# Side-chain changes in a minibinder against MobC

The target was the plasmid mobilization relaxosome protein MobC from Thermomonosporaceae.

Target sequence: MTTDKRGNDRSEPLQRRAKLGGGRRRERELRIRVSDQEYVEIHEAATRAGLACSAFVAKTVRTAIRKQRPVDGALVALHAELRNASRQVNAVGVNLNQLVRHANAYNEVPESVSWLAAYCFQVVRRAEAVIVELGRRLP

Starting binder: DDDDLEEIREEQKDNRKQLKKILKEIGKIYLRTGNIKGLKKRIKGLKEMLKEFKAFAISDQDEEFIEDLEELIEDYEEILKKKKKKKKKK

Folding the sequences together gives this model.
Amino acid sequence: MTTDKRGNDRSEPLQRRAKLGGGRRRERELRIRVSDQEYVEIHEAATRAGLACSAFVAKTVRTAIRKQRPVDGALVALHAELRNASRQVNAVGVNLNQLVRHANAYNEVPESVSWLAAYCFQVVRRAEAVIVELGRRLP
Amino acid sequence: DDDDLEEIREEQKDNRKQLKKILKEIGKIYLRTGNIKGLKKRIKGLKEMLKEFKAFAISDQDEEFIEDLEELIEDYEEILKKKKKKKKKK
């Protein structure tokens, strides 16, 4: 006896939702309809990510929302700090240019100016590393 | 491309290029003034920084920083060689 009533889930109106256990609960439910191929692709991607299907979908949607509105609150704060740091490095660079112009006039580079220029180069690299890490977290 | 993160990356690339130019100008002042002590001290500091960057390279952006550092060190060492070789006329 072949009963296919529940075996055909290709555009099933009601999706099986994944439940999060324990600690932190999702209190709201979203229902989506997907094709058979979309279902397989989503399930395989979730498996590769080591996540339950519902967790994978939620994470992926939050990432997409970040591209439109960059991130949740913690990441928004981090973006703001990075922008501020970038602007401060630029301002220091402008000041260093002026100091080097004066150094040309005096035919002498104070050691502090030379050290600061090199230190700022390192600071820029540290900021870039954080920026790259942020970009990797949202494939 | 109009991501806030992408704008910050572009600003930081500009900052890196500006600081590289500043360090090159400092090297030229060292050459012009004959400040061998300052030149050697800066070469030592840049080489220490290069070792740290290579030990913690995590992306192709690190490659650009490493290339800039290697270029700066080579420029400074070339300047040191010019002083050693004694320019020529005077």

All structures and outcomes described here were predicted by a model, and none was measured in an experiment.

## Helix 1 and its neighbors

The first mutant combined I29T and R32T, late in the binder's helix 1. I29 had packed against target A103, N104 and V109, while R32 had hydrogen-bonded to target N104 and N107. By the model, this mutant was far less likely to bind. It had no reliable bound pose; perhaps the short threonines could not span the gap, though neither was tested alone.

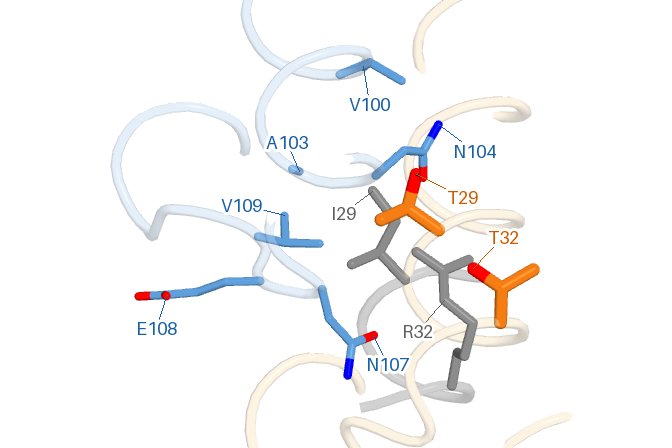
I29T and R32T near target A103, N104, N107 and V109, with old side chains gray, new ones orange and target residues blue. These views use one predicted model apiece and draw its polar contacts as dashes; a bond that most other predictions lack is treated as absent in the text.

F53P replaced a helix 2 ring that had rested on target F121, Q122 and R125. The change was predicted to destabilize the complex greatly, and the binder could not be placed with confidence. Proline probably both removed that packing and disturbed the helix, since it lacks a backbone NH for hydrogen bonding.

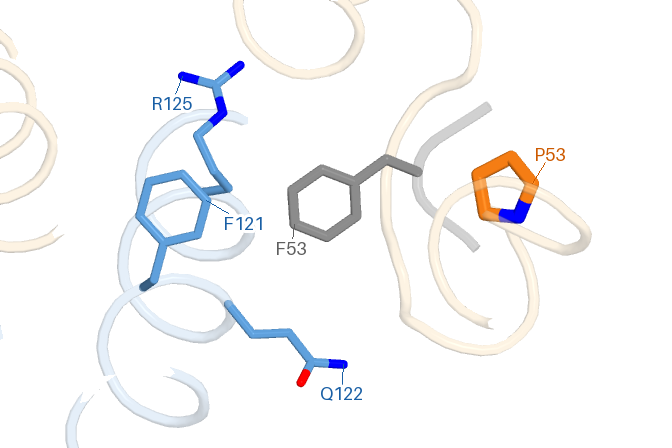
F53P beside target F121, Q122 and R125.

L5W, E25M and Q61H came together. L5 had touched target I131 and L134, E25 target V100, and Q61, in helix 3, target E128 and V132. Modelled binding became much less likely. No dependable pose emerged to explain why, although bulky tryptophan may have crowded the space that leucine had occupied.

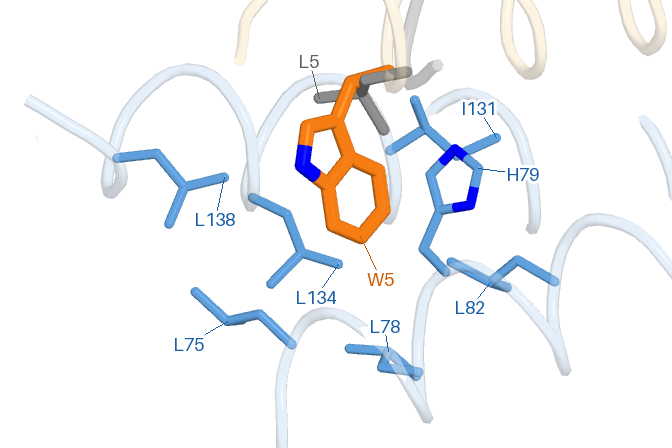
L5W among target H79, L82, I131 and L134.

L19Y changed a leucine in the middle of helix 1 that had contacted target C120 and F121. It was predicted to stabilize the complex, and this mutant became the working design. Tyrosine kept those contacts, added packing on target V89, G93, L96 and V124, and hydrogen-bonded to the backbone of V89 and G93. The ring probably filled a hydrophobic hollow beside the glycine that leucine had left partly empty.

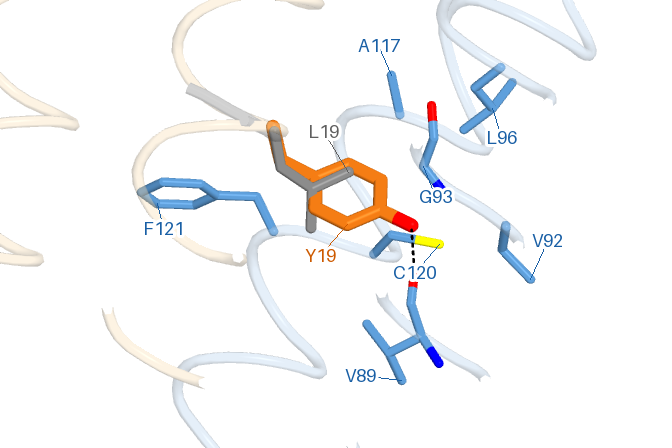
L19Y among target V89, G93, L96, C120 and F121.

## The binder's N-terminus and loops

The next changes were D4E, A57V and Q61V. D4 had formed a salt bridge with target R83, loop residue A57 had grazed target R125, and Q61 had leaned on target E128. The model made this mutant far less likely to bind than the working design. E4 kept the bridge and hydrogen-bonded to target H79, V61 still met E128, and V57 had no stable partner. Binder L5 and R9 lost packing on target L134 and I131, respectively, but the contacts did not explain so large a decline.

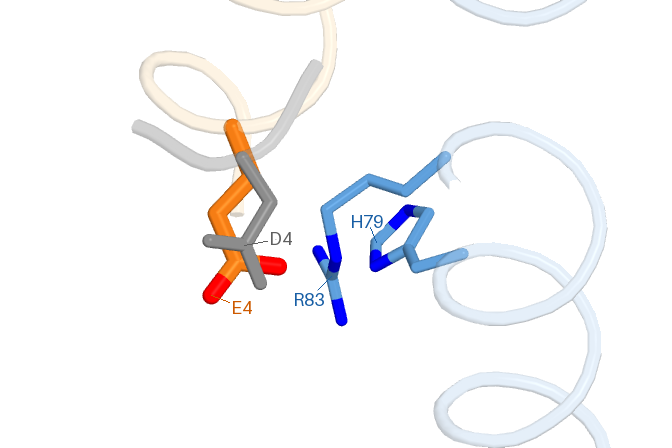
D4E beside target H79 and R83.

E7D and S59Y altered peripheral residues: E7 had lightly touched target R83 and R87, and loop residue S59 had brushed target V132. Together they were predicted to destabilize the complex. D7 made no lasting contact, while Y59 reached target A129. Binder E11 lost its salt bridge to target R87, and binder R9 and Q12 left target I131, which may have outweighed the new packing.

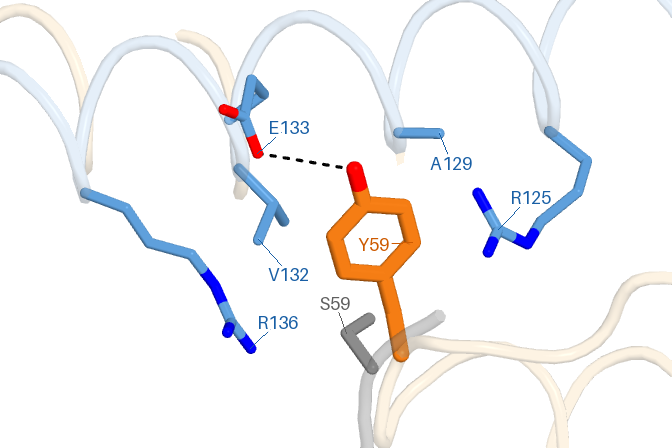
S59Y near target R125, A129 and V132.

D1M and T33S changed loop residues at opposite ends of helix 1, where D1 had contacted target R66 and T33 target N107. This mutant was more likely to bind, by the model, and both changes entered the working design. M1 lay against target V132 and G135, S33 met target E108, and binder D2 gained a hydrogen bond to target H79. Methionine plausibly suited its nonpolar patch, although its share of the gain was not isolated.

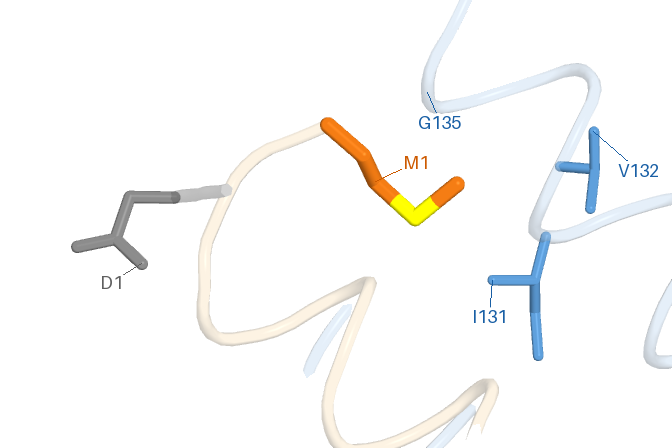
D1M near target I131, V132 and G135, with the old binder laid onto the new pose.

I8A, R9N and M49F followed. I8 had packed against target H79, L82, R83 and I131; R9 had paired with target E128 and touched V132; and M49, in helix 2, had met target A118 and Q122. Strong destabilization was predicted. Of those target partners, A8 kept only R83, N9 scarcely reached V132, and F49 kept only Q122. Losing hydrophobic packing and a salt bridge together was a likely cause.

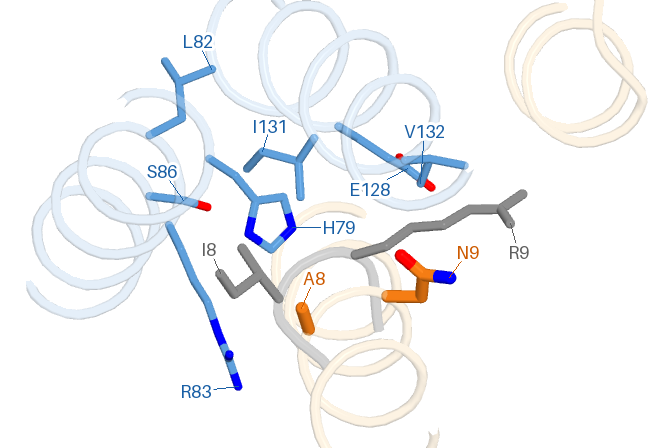
I8A and R9N near target L82, R83, E128, I131 and V132.

Another mutant carried M1F, L5A and R32I. M1 had covered target V132 and G135, L5 had sat against target H79, I131 and L134, and R32 had only skimmed target N107. Binding was computed to be far less likely, with no trustworthy pose. Alanine may have left a cavity at position 5, but the other changes could also have been responsible.

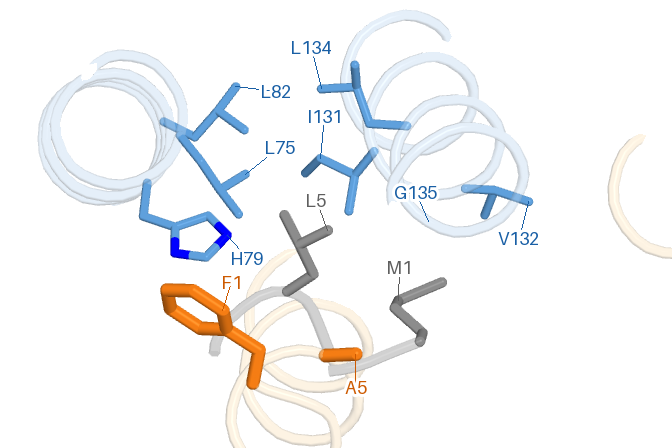
M1F and L5A near target H79, I131, V132 and L134, with the mutant laid onto the earlier design's pose.

## The C-terminal half of helix 1 and nearby helices

L23F and F53Y enlarged two binder side chains. L23 had contacted target A117, A118 and F121, and F53 target Q122, R125 and R126. The pair was predicted to destabilize the complex severely. F23 kept the same partners, Y53 retained only R125, and binder D2 lost its hydrogen bond to target H79. Extra bulk at either site might have shifted the binder.

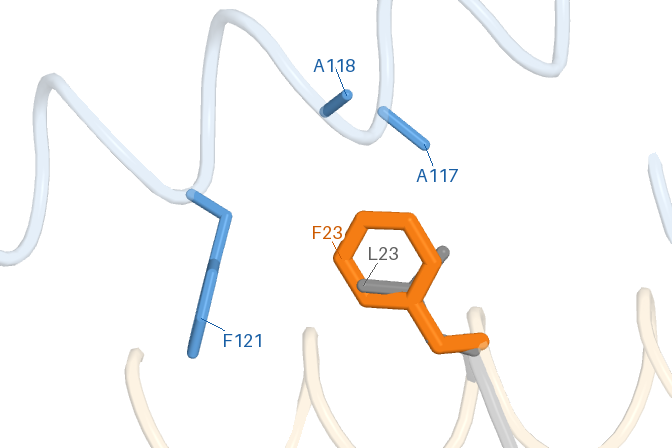
L23F beside target A117, A118 and F121, with the old binder laid onto the new pose.

R32K exchanged one positive side chain for another at a position in faint contact with target N107. The predicted likelihood of binding stayed about the same, and the change was not kept. Lysine hydrogen-bonded to target N104 and N107, but such bonds at the interface edge may have offered little over bonds to water.

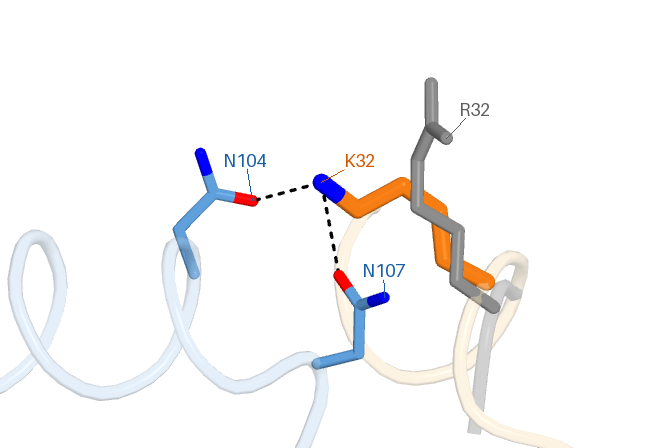
R32K beside target N104 and N107.

I26S replaced an isoleucine nestled against target V100, V109 and S114. By the model, the mutant was much less likely to bind, and no convincing complex formed. A small polar serine probably could not cover the target valines as the branched hydrocarbon had.

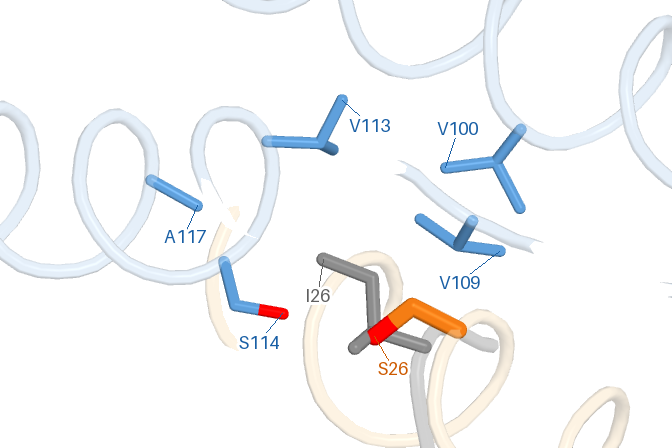
I26S among target V100, V109, V113 and S114.

## The center of the interface and its charged flanks

K13D, I22L and Q61F were tried together. K13 had grazed target E128, I22 had packed against target G93 and N97, and Q61 had brushed target R125 and E128. The complex was predicted to be far less stable. This was despite broader packing, by L22 on target L96, N97 and V100 and by F61 on target R125, E128, A129 and V132. D13 placed a negative charge near target E128, so repulsion was one plausible cause.

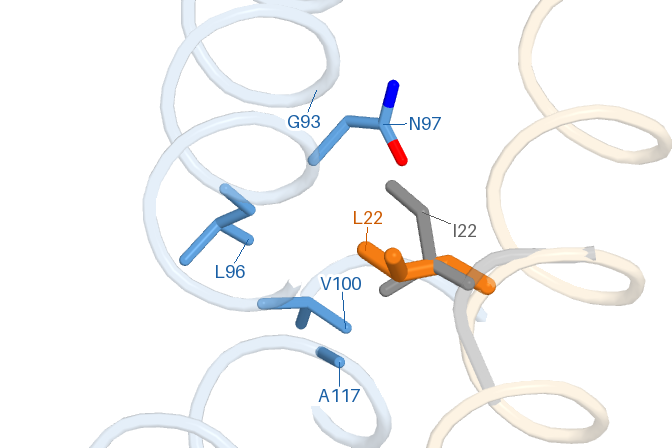
I22L near target G93, L96, N97 and V100.

M1D and Y19L restored two starting residues. M1 had touched target V132 and G135, while Y19 had occupied the hollow lined by target V89, G93, L96, C120, F121 and V124. The model rated the mutant less likely to bind. D1 hardly touched target H79, and L19 kept only C120 and F121, consistent with the earlier preference for a ring there.

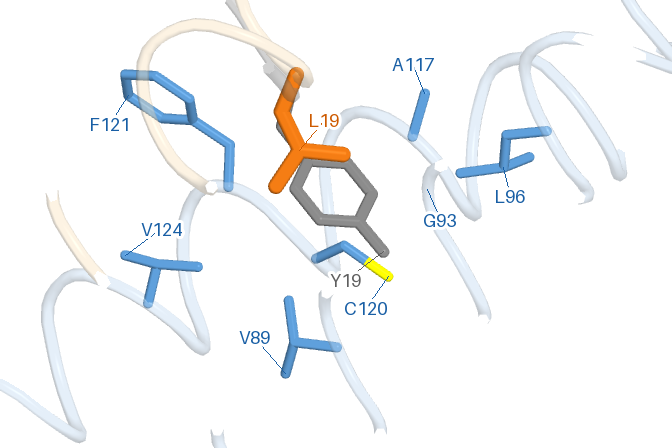
Y19L among target V89, G93, L96, C120 and F121.

Next came Q12L, Y19F and R32K. Q12 had touched target S86, Y19 had packed in the hollow and hydrogen-bonded to the target backbone, and R32 had skimmed target N107. The combination was predicted to stabilize the complex and became the working design. L12 contacted target S86, V124, A127 and E128. F19 lost the hydrogen bonds but kept the packing and added target V92, while K32 bonded to target N104 and N107. Because R32K alone had been neutral, the gain probably came from nonpolar packing at position 12, 19 or both.

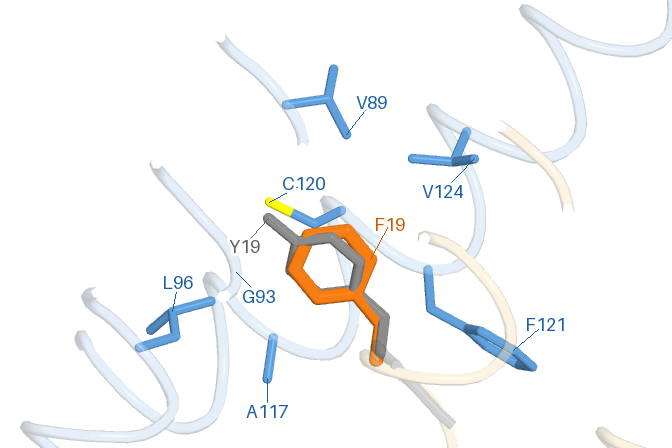
Y19F among target V89, G93, L96, F121 and V124.

I22F, K41R and D62Q spanned all three binder helices. I22 had rested on target L96 and N97, while K41 and D62 had formed salt bridges with target E111 and R125, respectively. Binding became far less likely, by the model. F22 added contact with target V100 as binder I26 lost it, R41 kept its bridge, and Q62 only grazed target R125 and A129. Displacement of I26 or loss of the R125 charge pair could have accounted for the decline.

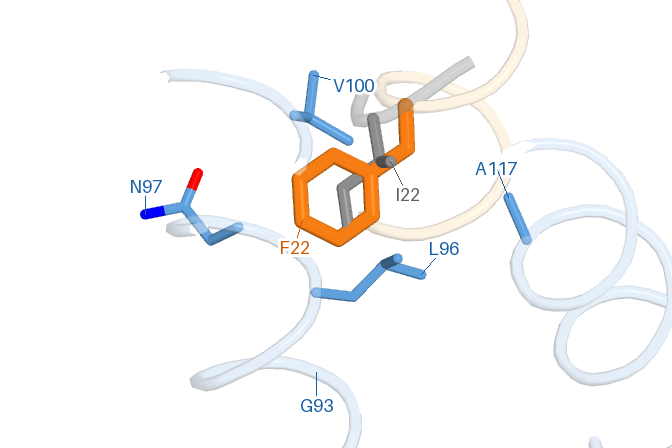
I22F near target G93, L96, N97 and V100.

K41L replaced the helix 2 lysine that had packed against target E111 and formed a salt bridge with it. Predicted stability was essentially unchanged, and the working design kept K41. Leucine made no steady target contact, while binder N35 gained a hydrogen bond to target E108. The bridge probably contributed little, or the new bond offset its loss.

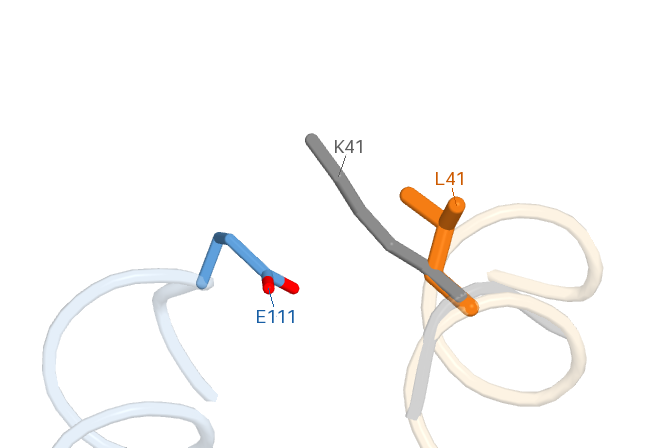
K41L beside target E111.

## The whole interface

The best design carried D1M, Q12L, L19F, R32K and T33S relative to the starting binder and was, by the model, far more likely to bind.

Final binder: MDDDLEEIREELKDNRKQFKKILKEIGKIYLKSGNIKGLKKRIKGLKEMLKEFKAFAISDQDEEFIEDLEELIEDYEEILKKKKKKKKKK

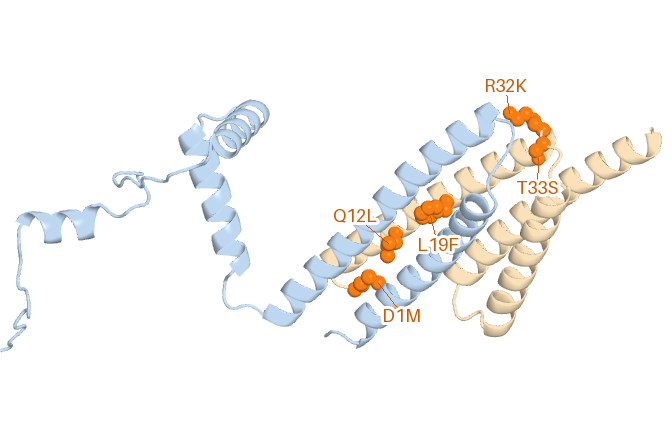
The final complex, with the target pale blue, the binder pale orange and side chains that differ from the start as orange spheres.

The predictions favored a long nonpolar stripe on binder helix 1. The clearest preferences were an aromatic ring at position 19, between target V89, G93, L96 and F121, and a hydrophobic side chain at 26, against target V100 and V109. The ring needed no hydroxyl. Methionine at 1 and leucine at 12 appeared in favorable combinations, while aliphatic L5, I8, I22, L23 and I29 completed the stripe, though none of these was tested alone. Alongside it, binder F53 packed against target Q122, R125 and R126, and acidic D62 paired with R125.

The edges were more tolerant, accepting lysine for arginine at binder position 32 and leucine for lysine at 41. The predictions disfavored serine at 26 and proline at 53. Less certainly, because those changes came in groups, they also argued against shrinking the stripe's side chains, putting rings at 5, 22 or 23, removing the charge at 62, or placing an acid near target E128.